# Fitting an antibody to a charged and aromatic helical surface

A surface that mixes opposite charges with exposed aromatic rings poses a double problem: a binder must cover the rings without burying the neighboring charges unpaired. The target here, a bacterial four helix bundle protein, presented such a site to an antibody Fv. Every structure and binding outcome below was computed, and none was measured.

Target: MAKNYENLNIWKKSIDFASFIYRTTKNFPREEFYGLVSQIRRAVVSISSNIAEGAGRGSKKEFSRFISIASGSLNEVEGQLHIASNLDYIKKEDFEKVLELIKDRGSMLGGFQKFLKK

Starting Fv: VH: QVQLVQSGAEVKKPGASVKVSCKASGYTFTKYVINWMRQAPGQGLEWMGWISRFFDQITYADKFQGRVTFTLDTSISTAYMELSRLRSDDTAVYYCAREDPDSEEAMAYWGQGTLVTVSS VL: DVVMTQSPLSLPVTLGQPASISCRSSQSALSYSGNNYLHWYLQKPGQSPQLLIYLGSNRASGVPDRFSGSGSGTDFTLKISRVEAEDVGVYYCMQLVGDSFTFGQGTKLEIK

Computed backbone of the complex, before any changes:
């Protein structure tokens, strides 16, 4: 039996987003390795981890709680990318693309959470 | 405790290669950058480059580009530096060092050094 | 290429007296985040280098408070308020610029 979270679009999108963020942060300055790079990568991995953790729980209420945590991690990534943009670590066009990806994932997480609360 | 233990002294002829090992203990090996330095007799320290599994990057100093290769064996927590086409002026003590996040890329932990002598 | 210049290269000091070592770089060590990526190391005779000062002014763990670092941008100073016999060795500054490190030439501190 396939694990229930592997078929979720929110989970698939979170994995793709993590890969994109890992590639994006590869170009950040060397001095940020233990600072901003590490922090962003931890936050973005947390999105997919919490979706999977919530899916493994036995109730919609618990799943919804982990979706809230995942959404919080997505907001954390957004805030950290704004810092990166202000420091000129990301080209303007790449930053605009990332913001669109964040908006799409935020909408999907919100929609899924409404589904769970029904 | 963090420890870096290097392989023993080597004597090589010009044109040969040498591979120095640096075995790490006391921390999560893959999370931290390993730098390599050398010091010729009576001379100053010279940075050779670094390798990171976590950041998936390797940087070689320009002087050594094309002659040096850094590798990691994560199963035994060991870093390697191989220098090829050795010349007599490659005679030096070679050091590995681990960066420390608490001192922000500063090299807080050093191996004991490995003397490589290149002579005919 | 980054050029780092230490001054003096040889520093004989009377035991108990202060010492000062200068490090100047062709490129600023100051990052956008406000940190100076310049570090100081001591290599005692027959030993591996040991970290003394990181980010211009922070003492590494176990380093006595008679050692202090100051400066910003391109000019940095290491001071020893009262030299002891165990301070003998070669002092190096080291800078991170981009993804590369550069050492200064070293300053040999000796007791006269």
């Amino acid at each position: 039996m396939a694990k229930n979270y592997e078929n979720l679009n929110i989970w698939k999108k979170s994995i793709d987003f993590a890969s994109f963020i890992y590639r994006t942060t590869k170009n950040f300055p060397r001095e940020e390795f233990y600072g901003l790079v590490s922090q962003i990568r931890r936050a973005v991995v947390s999105i997919s981890s919490n979706i999977a953790e919530g899916a493994g729980r036995g109730s919609k209420k618990e799943f919804s709680r982990f979706i809230s945590i995942a959404s919080g991690s997505l907001n954390e990534v957004e805030g950290q990318l704004h810092i990166a943009s202000n420091l000129d670590y990301i080209k303007k066009e790449d930053f605009e693309k990332v913001l669109e990806l964040i908006k799409d994932r935020g909408s999907m997480l919100g929609g899924f959470q409404k589904f769970l609360k029904k | 405790q963090v420890q870096l233990v290097q392989s023993g002294a080597e004597v090589k002829k010009p044109g040969a290669s040498v591979k120095v090992s640096c075995k790490a203990s006391g921390y999560t090996f893959t999370k931290y950058v390993i730098n390599w330095m050398r010091q010729a007799p009576g001379q100053g320290l010279e940075w050779m480059g670094w390798i990171s599994r976590f950041f998936d990057q390797i940087t070689y100093a320009d002087k050594f580009q094309g002659r040096v290769t850094f590798t990691l064996d994560t199963s035994i927590s060991t870093a390697y530096m191989e220098l090829s086409r050795l010349r007599s002026d490659d005679t030096a003590v070679y050091y590995c060092a681990r960066e420390d996040p608490d001192s922000e890329e500063a090299m807080a932990y050093w191996g004991q050094g490995t003397l490589v002598t290149v002579s005919s | 290429d980054v050029v780092m210049t230490q001054s003096p290269l040889s520093l004989p000091v009377t035991l108990g007296q202060p010492a000062s070592i200068s490090c100047r770089s062709s490129q600023s060590a100051l990052s956008y985040s406000g940190n100076n990526y310049l570090h100081w190391y001591l290599q005692k005779p027959g030993q591996s280098p040991q970290l003394l000062i990181y980010l211009g002014s922070n003492r590494a763990s176990g380093v006595p408070d008679r050692f202090s670092g100051s400066g910003s941008g391109t000019d940095f100073t290491l001071k020893i308020s009262r030299v002891e016999a165990e301070d003998v060795g070669v002092y190096y500054c080291m800078q991170l610029v981009g993804d590369s490190f550069t050492f200064g030439q070293g300053t040999k501190l000796e007791i006269k």

HC and LC mark the antibody's heavy and light chains, each numbered sequentially, and residues without either label belong to the target. Each step was made from, and compared with, the best design so far, called the reference.

## 1. LC L96→N

LC L96, in CDR-L3, lay against target R30 and E31. Changing it to asparagine was predicted to be damaging, and no reliable binding pose emerged. Leucine probably covered the nonpolar stems of these charged residues better than a small amide could.

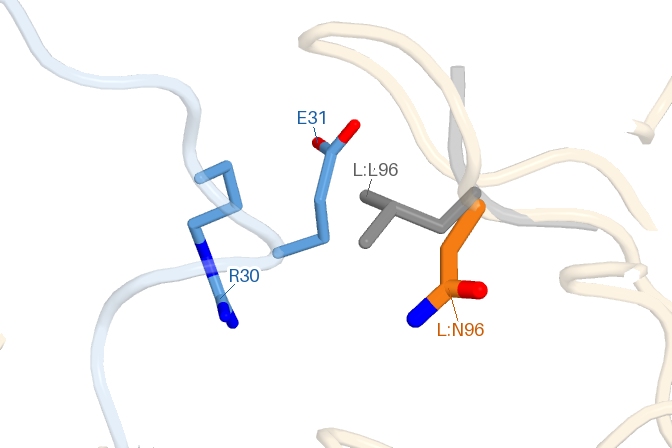
LC L96→N is overlaid on the reference pose near R30 and E31, with the old side chain gray, the new one orange and target residues blue. Here and below, any dashes link polar atoms that lie close in one sampled model; only those that persist from model to model count as bonds in the text.

## 2. LC Y37→D

Aspartate replaced a CDR-L1 tyrosine that rested on E31. The calculation disfavored the change and could not place the antibody with confidence. A likely cause was repulsion between the new carboxylate and the target glutamate.

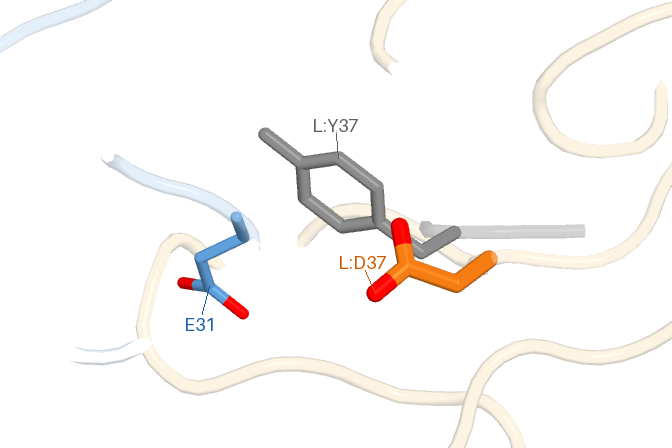
LC Y37→D is shown beside target E31.

## 3. HC F55→W and LC D99→W

HC F55, in CDR-H2, covered F33, Y34 and V37, while LC D99, in CDR-L3, leaned on R30. Tryptophan at both positions was disfavored, leaving the pose uncertain. Either large ring may have crowded the interface.

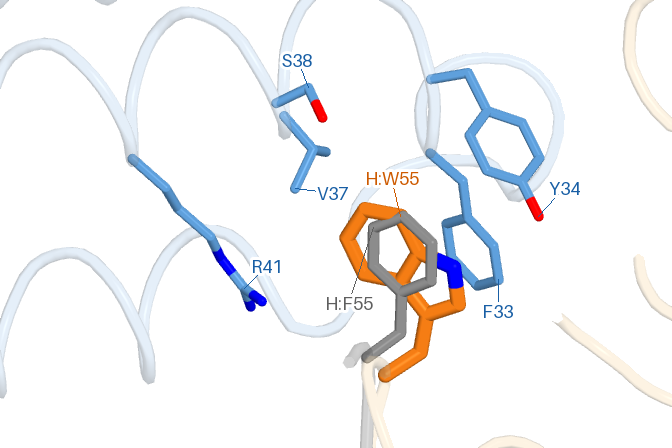
HC F55→W appears with target F33, Y34 and V37.

## 4. HC D56→Q, HC E99→Y, HC P101→L and LC F101→D

HC D56, in CDR-H2, formed a salt bridge with K26. In CDR-H3, HC E99 paired with R30 and hydrogen-bonded to Y34, which HC P101 also contacted. LC F101 only grazed R30.

The set was predicted to be damaging and gave no dependable pose. Removing the acidic partners of K26 and R30 was a plausible cause, though no change was isolated.

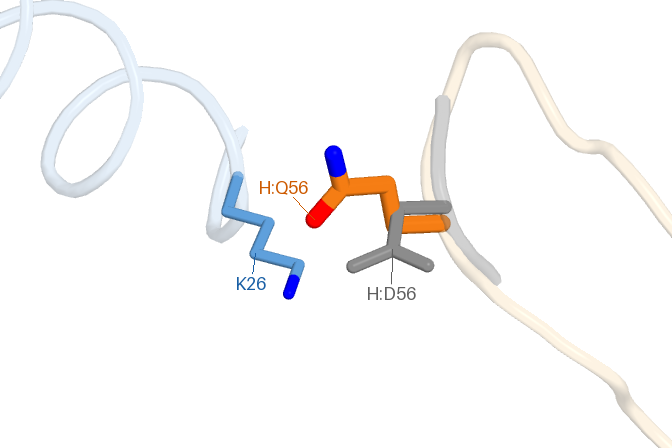
HC D56→Q is overlaid on the reference pose beside target K26.

## 5. HC D56→N and LC S33→T

An amide replaced the acid paired with K26, and threonine replaced a CDR-L1 serine that brushed E32. These conservative changes were disfavored, and the pose was unresolved. Asparagine keeps aspartate's shape without its charge, so the lost salt bridge seemed the likelier cause.

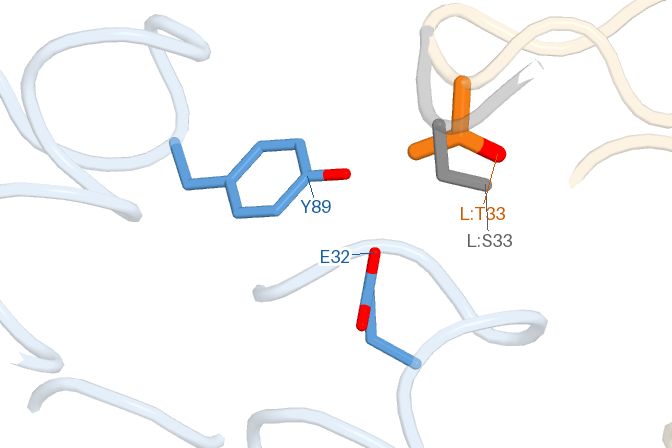
LC S33→T is shown near target E32 and Y89.

## 6. HC W50→S, HC E105→W, LC S31→H and LC S33→N

HC W50, in CDR-H2, lay across R30 and F33. HC E105, in CDR-H3, made a salt bridge with R30 and contacted E31 and Y34. The two LC serines skimmed E31 and E32, respectively.

The calculation disfavored the combination and found no convincing pose. Removing one large ring could have left a cavity, and adding another could have caused a clash.

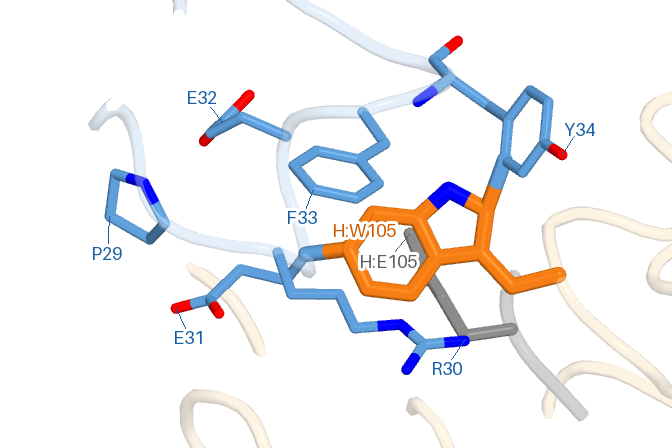
HC E105→W appears with target residues P29 through Y34.

## 7. HC Y32→L, HC V33→W, HC F55→E and LC G98→Y

In CDR-H1, HC Y32 lightly touched Y34, and HC V33 made a backbone hydrogen bond to it. HC F55 covered the F33, Y34 and V37 patch, and LC G98 just reached R30.

Together the changes were predicted to be damaging, with no trustworthy pose. Added bulk and a charge facing nonpolar groups were both possible reasons. The starting design remained the reference.

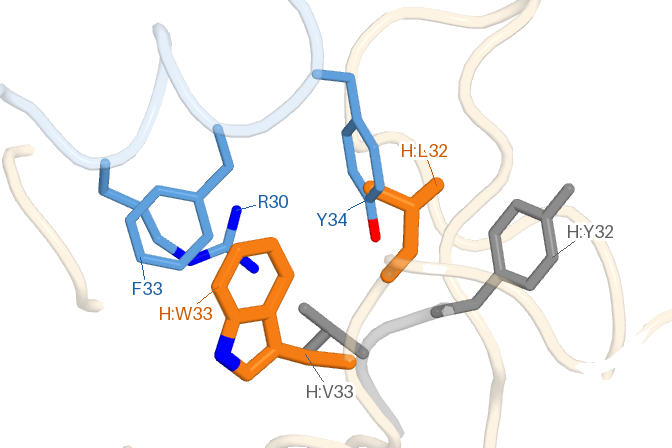
HC V33→W and HC Y32→L are overlaid on the reference pose near target R30, F33 and Y34.

## 8. HC P101→E and LC Y32→P

HC P101 sat against Y34, while LC Y32, in CDR-L1, made glancing contact with L87 and Y89. The pair was predicted to be advantageous and became the reference.

HC E101 still contacted Y34, and LC P32 lightly touched E31 and L87. Elsewhere, HC V33 gained packing against F33, and HC F54 against R41. Since proline restricts the backbone, removing one and adding another may have reseated the loops.

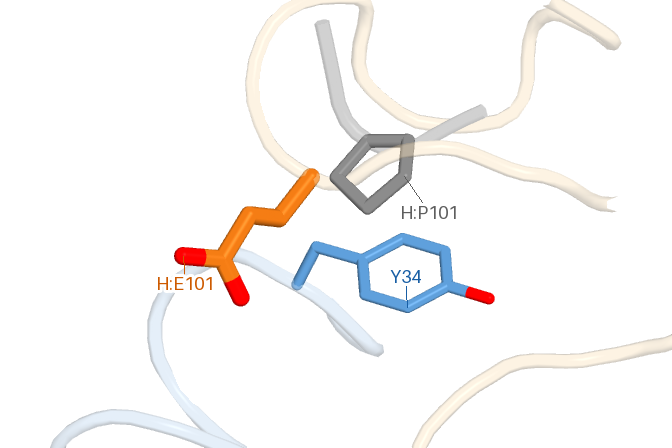
HC P101→E is shown beside target Y34.

## 9. HC E99→Y and HC E104→F

Aromatic rings replaced two CDR-H3 acids: HC E99, which engaged R30 and Y34, and HC E104, which brushed E31 and Y34. The calculation strongly disfavored this variant and left its placement uncertain. As in step 4, tyrosine's inability to form a salt bridge with R30 was a likely contributor.

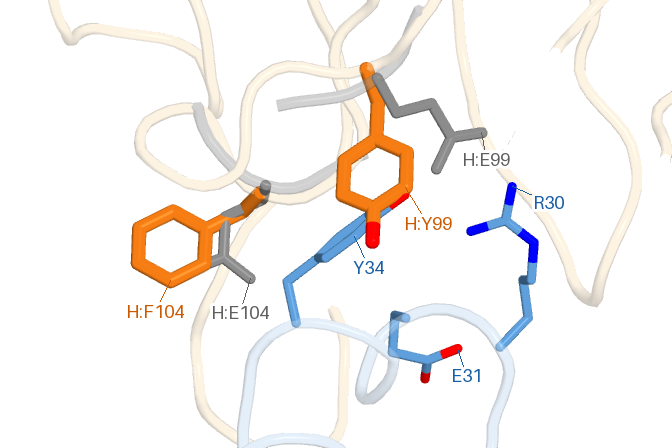
HC E99→Y and HC E104→F are overlaid on the reference pose near target R30, E31 and Y34.

## 10. HC D100→I, LC Y37→N, LC L96→R and LC F101→E

HC D100 and LC F101 had marginal contact with Y34 and R30, respectively. LC Y37 rested on E31 and hydrogen-bonded to its backbone, and LC L96 lay against R30 and E31.

These changes were predicted to be severely damaging, and no credible pose remained. Arginine beside target R30 may have introduced repulsion, although the other changes could have contributed.

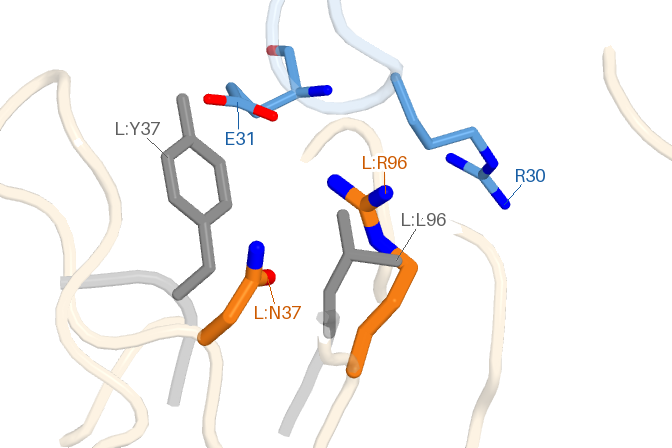
LC L96→R and LC Y37→N appear with target R30 and E31.

## 11. HC F55→Y, HC D56→E, LC Y37→N and LC D99→E

HC F55 covered the aromatic patch, HC D56 paired with K26, LC Y37 held E31, and LC D99 by now only grazed R30. The set was heavily disfavored and yielded no reliable pose. Every charge was preserved, which suggested a problem of geometry, perhaps the longer acid facing K26.

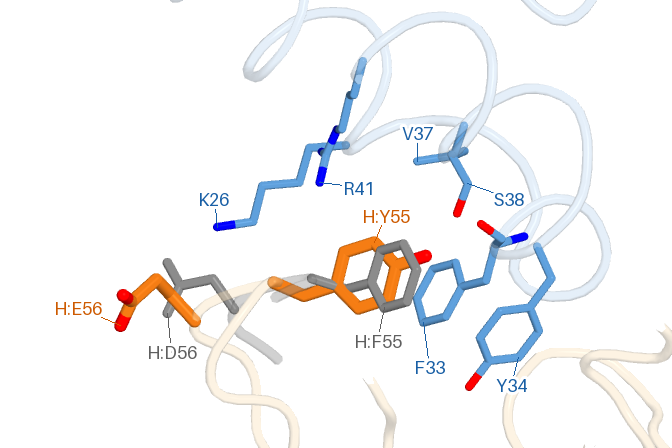
HC F55→Y and HC D56→E are overlaid on the reference pose near target K26, F33, Y34 and V37.

## 12. HC F55→Y, HC E105→T, LC S33→T and LC Y37→F

HC F55 and LC Y37 had the contacts just described. HC E105 paired with R30 and contacted E31 and Y34, while LC S33 skimmed E32, L87 and Y89. The combination was predicted to be tolerated, ranking about level with the reference, and was not carried forward.

HC Y55 contacted F33 and V37 and hydrogen-bonded to the F33 backbone. HC T105 and HC E104 lay against Y34, LC F37 kept the E31 packing without the hydrogen bond, and LC T33 stayed peripheral. Gains may have offset losses, and the HC E105 salt bridge appeared dispensable here.

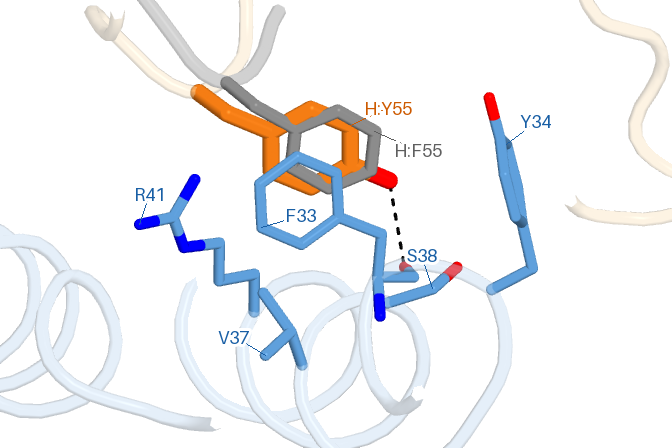
HC F55→Y is shown with target F33, Y34 and V37.

## 13. HC E104→K

This change reversed the charge of a CDR-H3 residue that scarcely reached E31 and Y34. It was favored by the calculation and entered the reference.

HC K104 settled against Y34, while HC E101 lost its packing there and HC E105 lost both its R30 salt bridge and its E31 packing. The contacts alone did not explain the gain. Lysine may have eased repulsion within this acidic loop and with target E31.

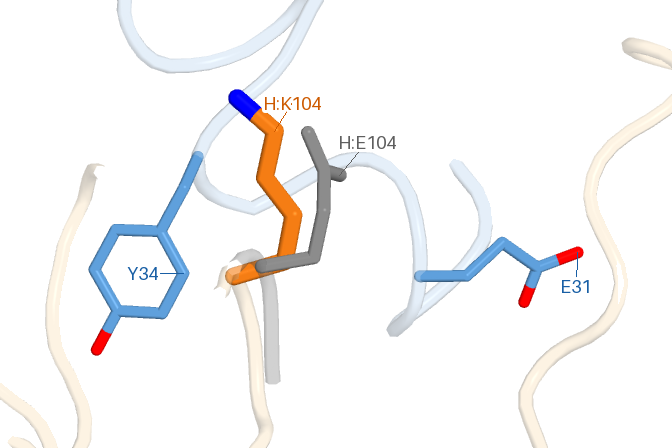
HC E104→K appears near target E31 and Y34.

## 14. HC V33→W

HC V33 contacted F33 and made its backbone hydrogen bond to Y34. Tryptophan here was predicted to be highly damaging, with no well-defined pose. This isolated one change from step 7 and suggested that a large ring could not fit where the backbone approached the target so closely.

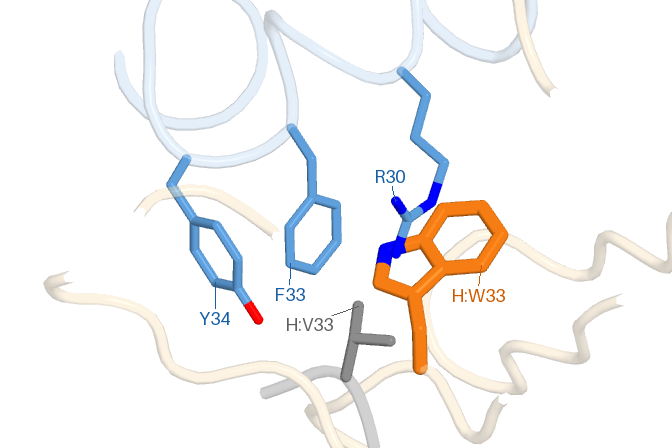
HC V33→W is shown with target R30, F33 and Y34.

## 15. HC K31→R, HC F54→D, HC E105→T and LC Y37→N

The three HC residues had only faint contacts: HC K31 with Y34, HC F54 with Y22 and R41, and HC E105 with R30 and Y34. LC Y37 still held E31. The calculation favored the set, which became the reference.

HC D54 made a backbone hydrogen bond to R41, HC T105 contacted E31, and LC N37 hydrogen-bonded to E31, while HC R31 stayed marginal. HC V33 gained packing against R30, and HC E101 replaced HC K104 against Y34.

An acid near R41 and neutral polar groups around E31 plausibly matched the target's charges better, although no single change could be credited. LC Y37→N had also appeared in steps 10 and 11, so a disfavored set need not condemn each member.

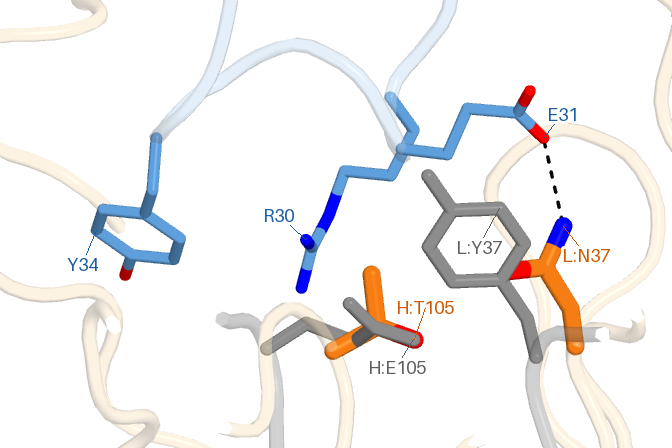
HC E105→T and LC Y37→N appear with target R30, E31 and Y34.

## 16. HC Y32→F and LC S31→T

In this reference, HC Y32 lay against Y34 and LC S31 hydrogen-bonded to E31. The pair was predicted to be roughly neutral, and the reference stood.

HC F32 kept the Y34 contact, suggesting that the ring mattered more than the hydroxyl. LC T31 touched E31 without a hydrogen bond, and HC E101 lost its Y34 packing.

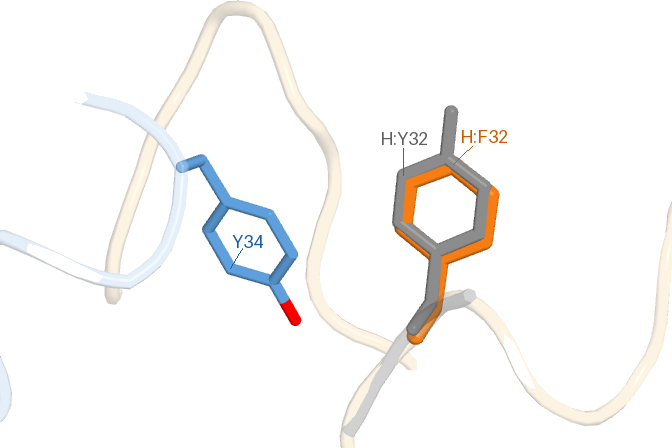
HC Y32→F is shown beside target Y34.

## 17. HC F55→Y and HC E99→K

HC F55 covered F33, Y34 and V37, and HC E99 linked R30 with Y34. The calculation strongly disfavored the pair and could not settle on a pose. Because HC F55→Y had been tolerated within step 12, the likelier cause was lysine, which would replace a salt bridge to R30 with repulsion.

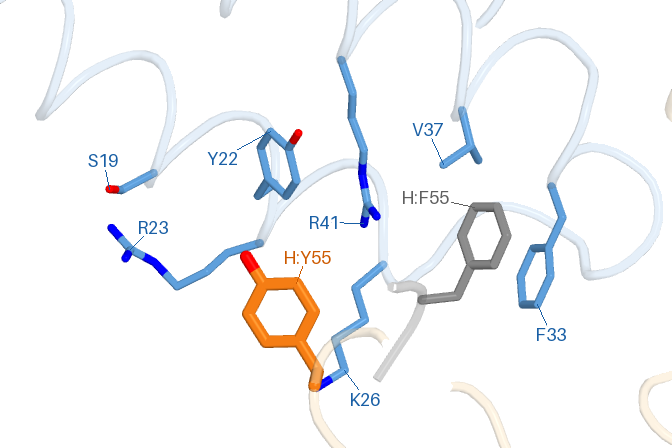
HC F55→Y is overlaid on the reference pose near target K26, F33, V37 and R41.

## What this target wants from a binder

The best design came from step 15. It carried HC K31→R, HC F54→D, HC P101→E, HC E104→K, HC E105→T, LC Y32→P and LC Y37→N. The calculation strongly favored it over the start, although its predicted interface was only moderately confident.

Final Fv: VH: QVQLVQSGAEVKKPGASVKVSCKASGYTFTRYVINWMRQAPGQGLEWMGWISRDFDQITYADKFQGRVTFTLDTSISTAYMELSRLRSDDTAVYYCAREDEDSKTAMAYWGQGTLVTVSS VL: DVVMTQSPLSLPVTLGQPASISCRSSQSALSPSGNNNLHWYLQKPGQSPQLLIYLGSNRASGVPDRFSGSGSGTDFTLKISRVEAEDVGVYYCMQLVGDSFTFGQGTKLEIK

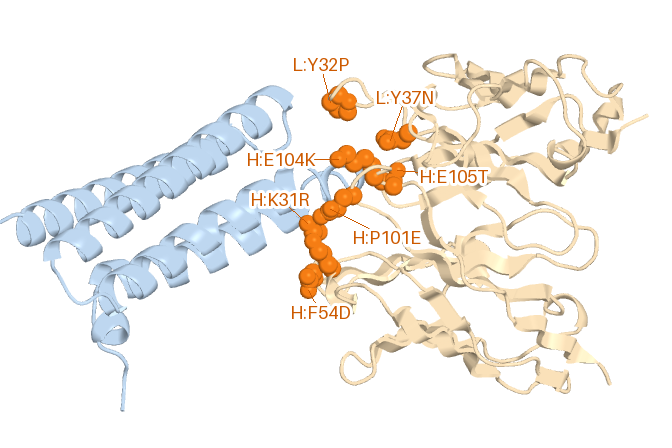
The final complex is shown with the target pale blue, the antibody pale orange and the side chains that differ from the start as orange spheres.

The predictions favored acids facing the target's bases: glutamate at HC 99 for R30, aspartate at HC 56 for K26 and, more tentatively, aspartate at HC 54 near R41. Over R30, F33, Y34 and V37, they favored nonpolar cover from aromatic rings at HC 32, HC 50 and HC 55, a compact valine at HC 33 and leucine at LC 96. Around E31, they favored neutral side chains at LC 31, LC 37 and HC 105, and lysine over glutamate at HC 104.

The clearest predicted liabilities, each tested alone, were tryptophan at HC 33, aspartate at LC 37 and asparagine at LC 96. Every variant that replaced HC D56 or HC E99 was also disfavored, always alongside other changes, so the predictions supported keeping both salt bridges.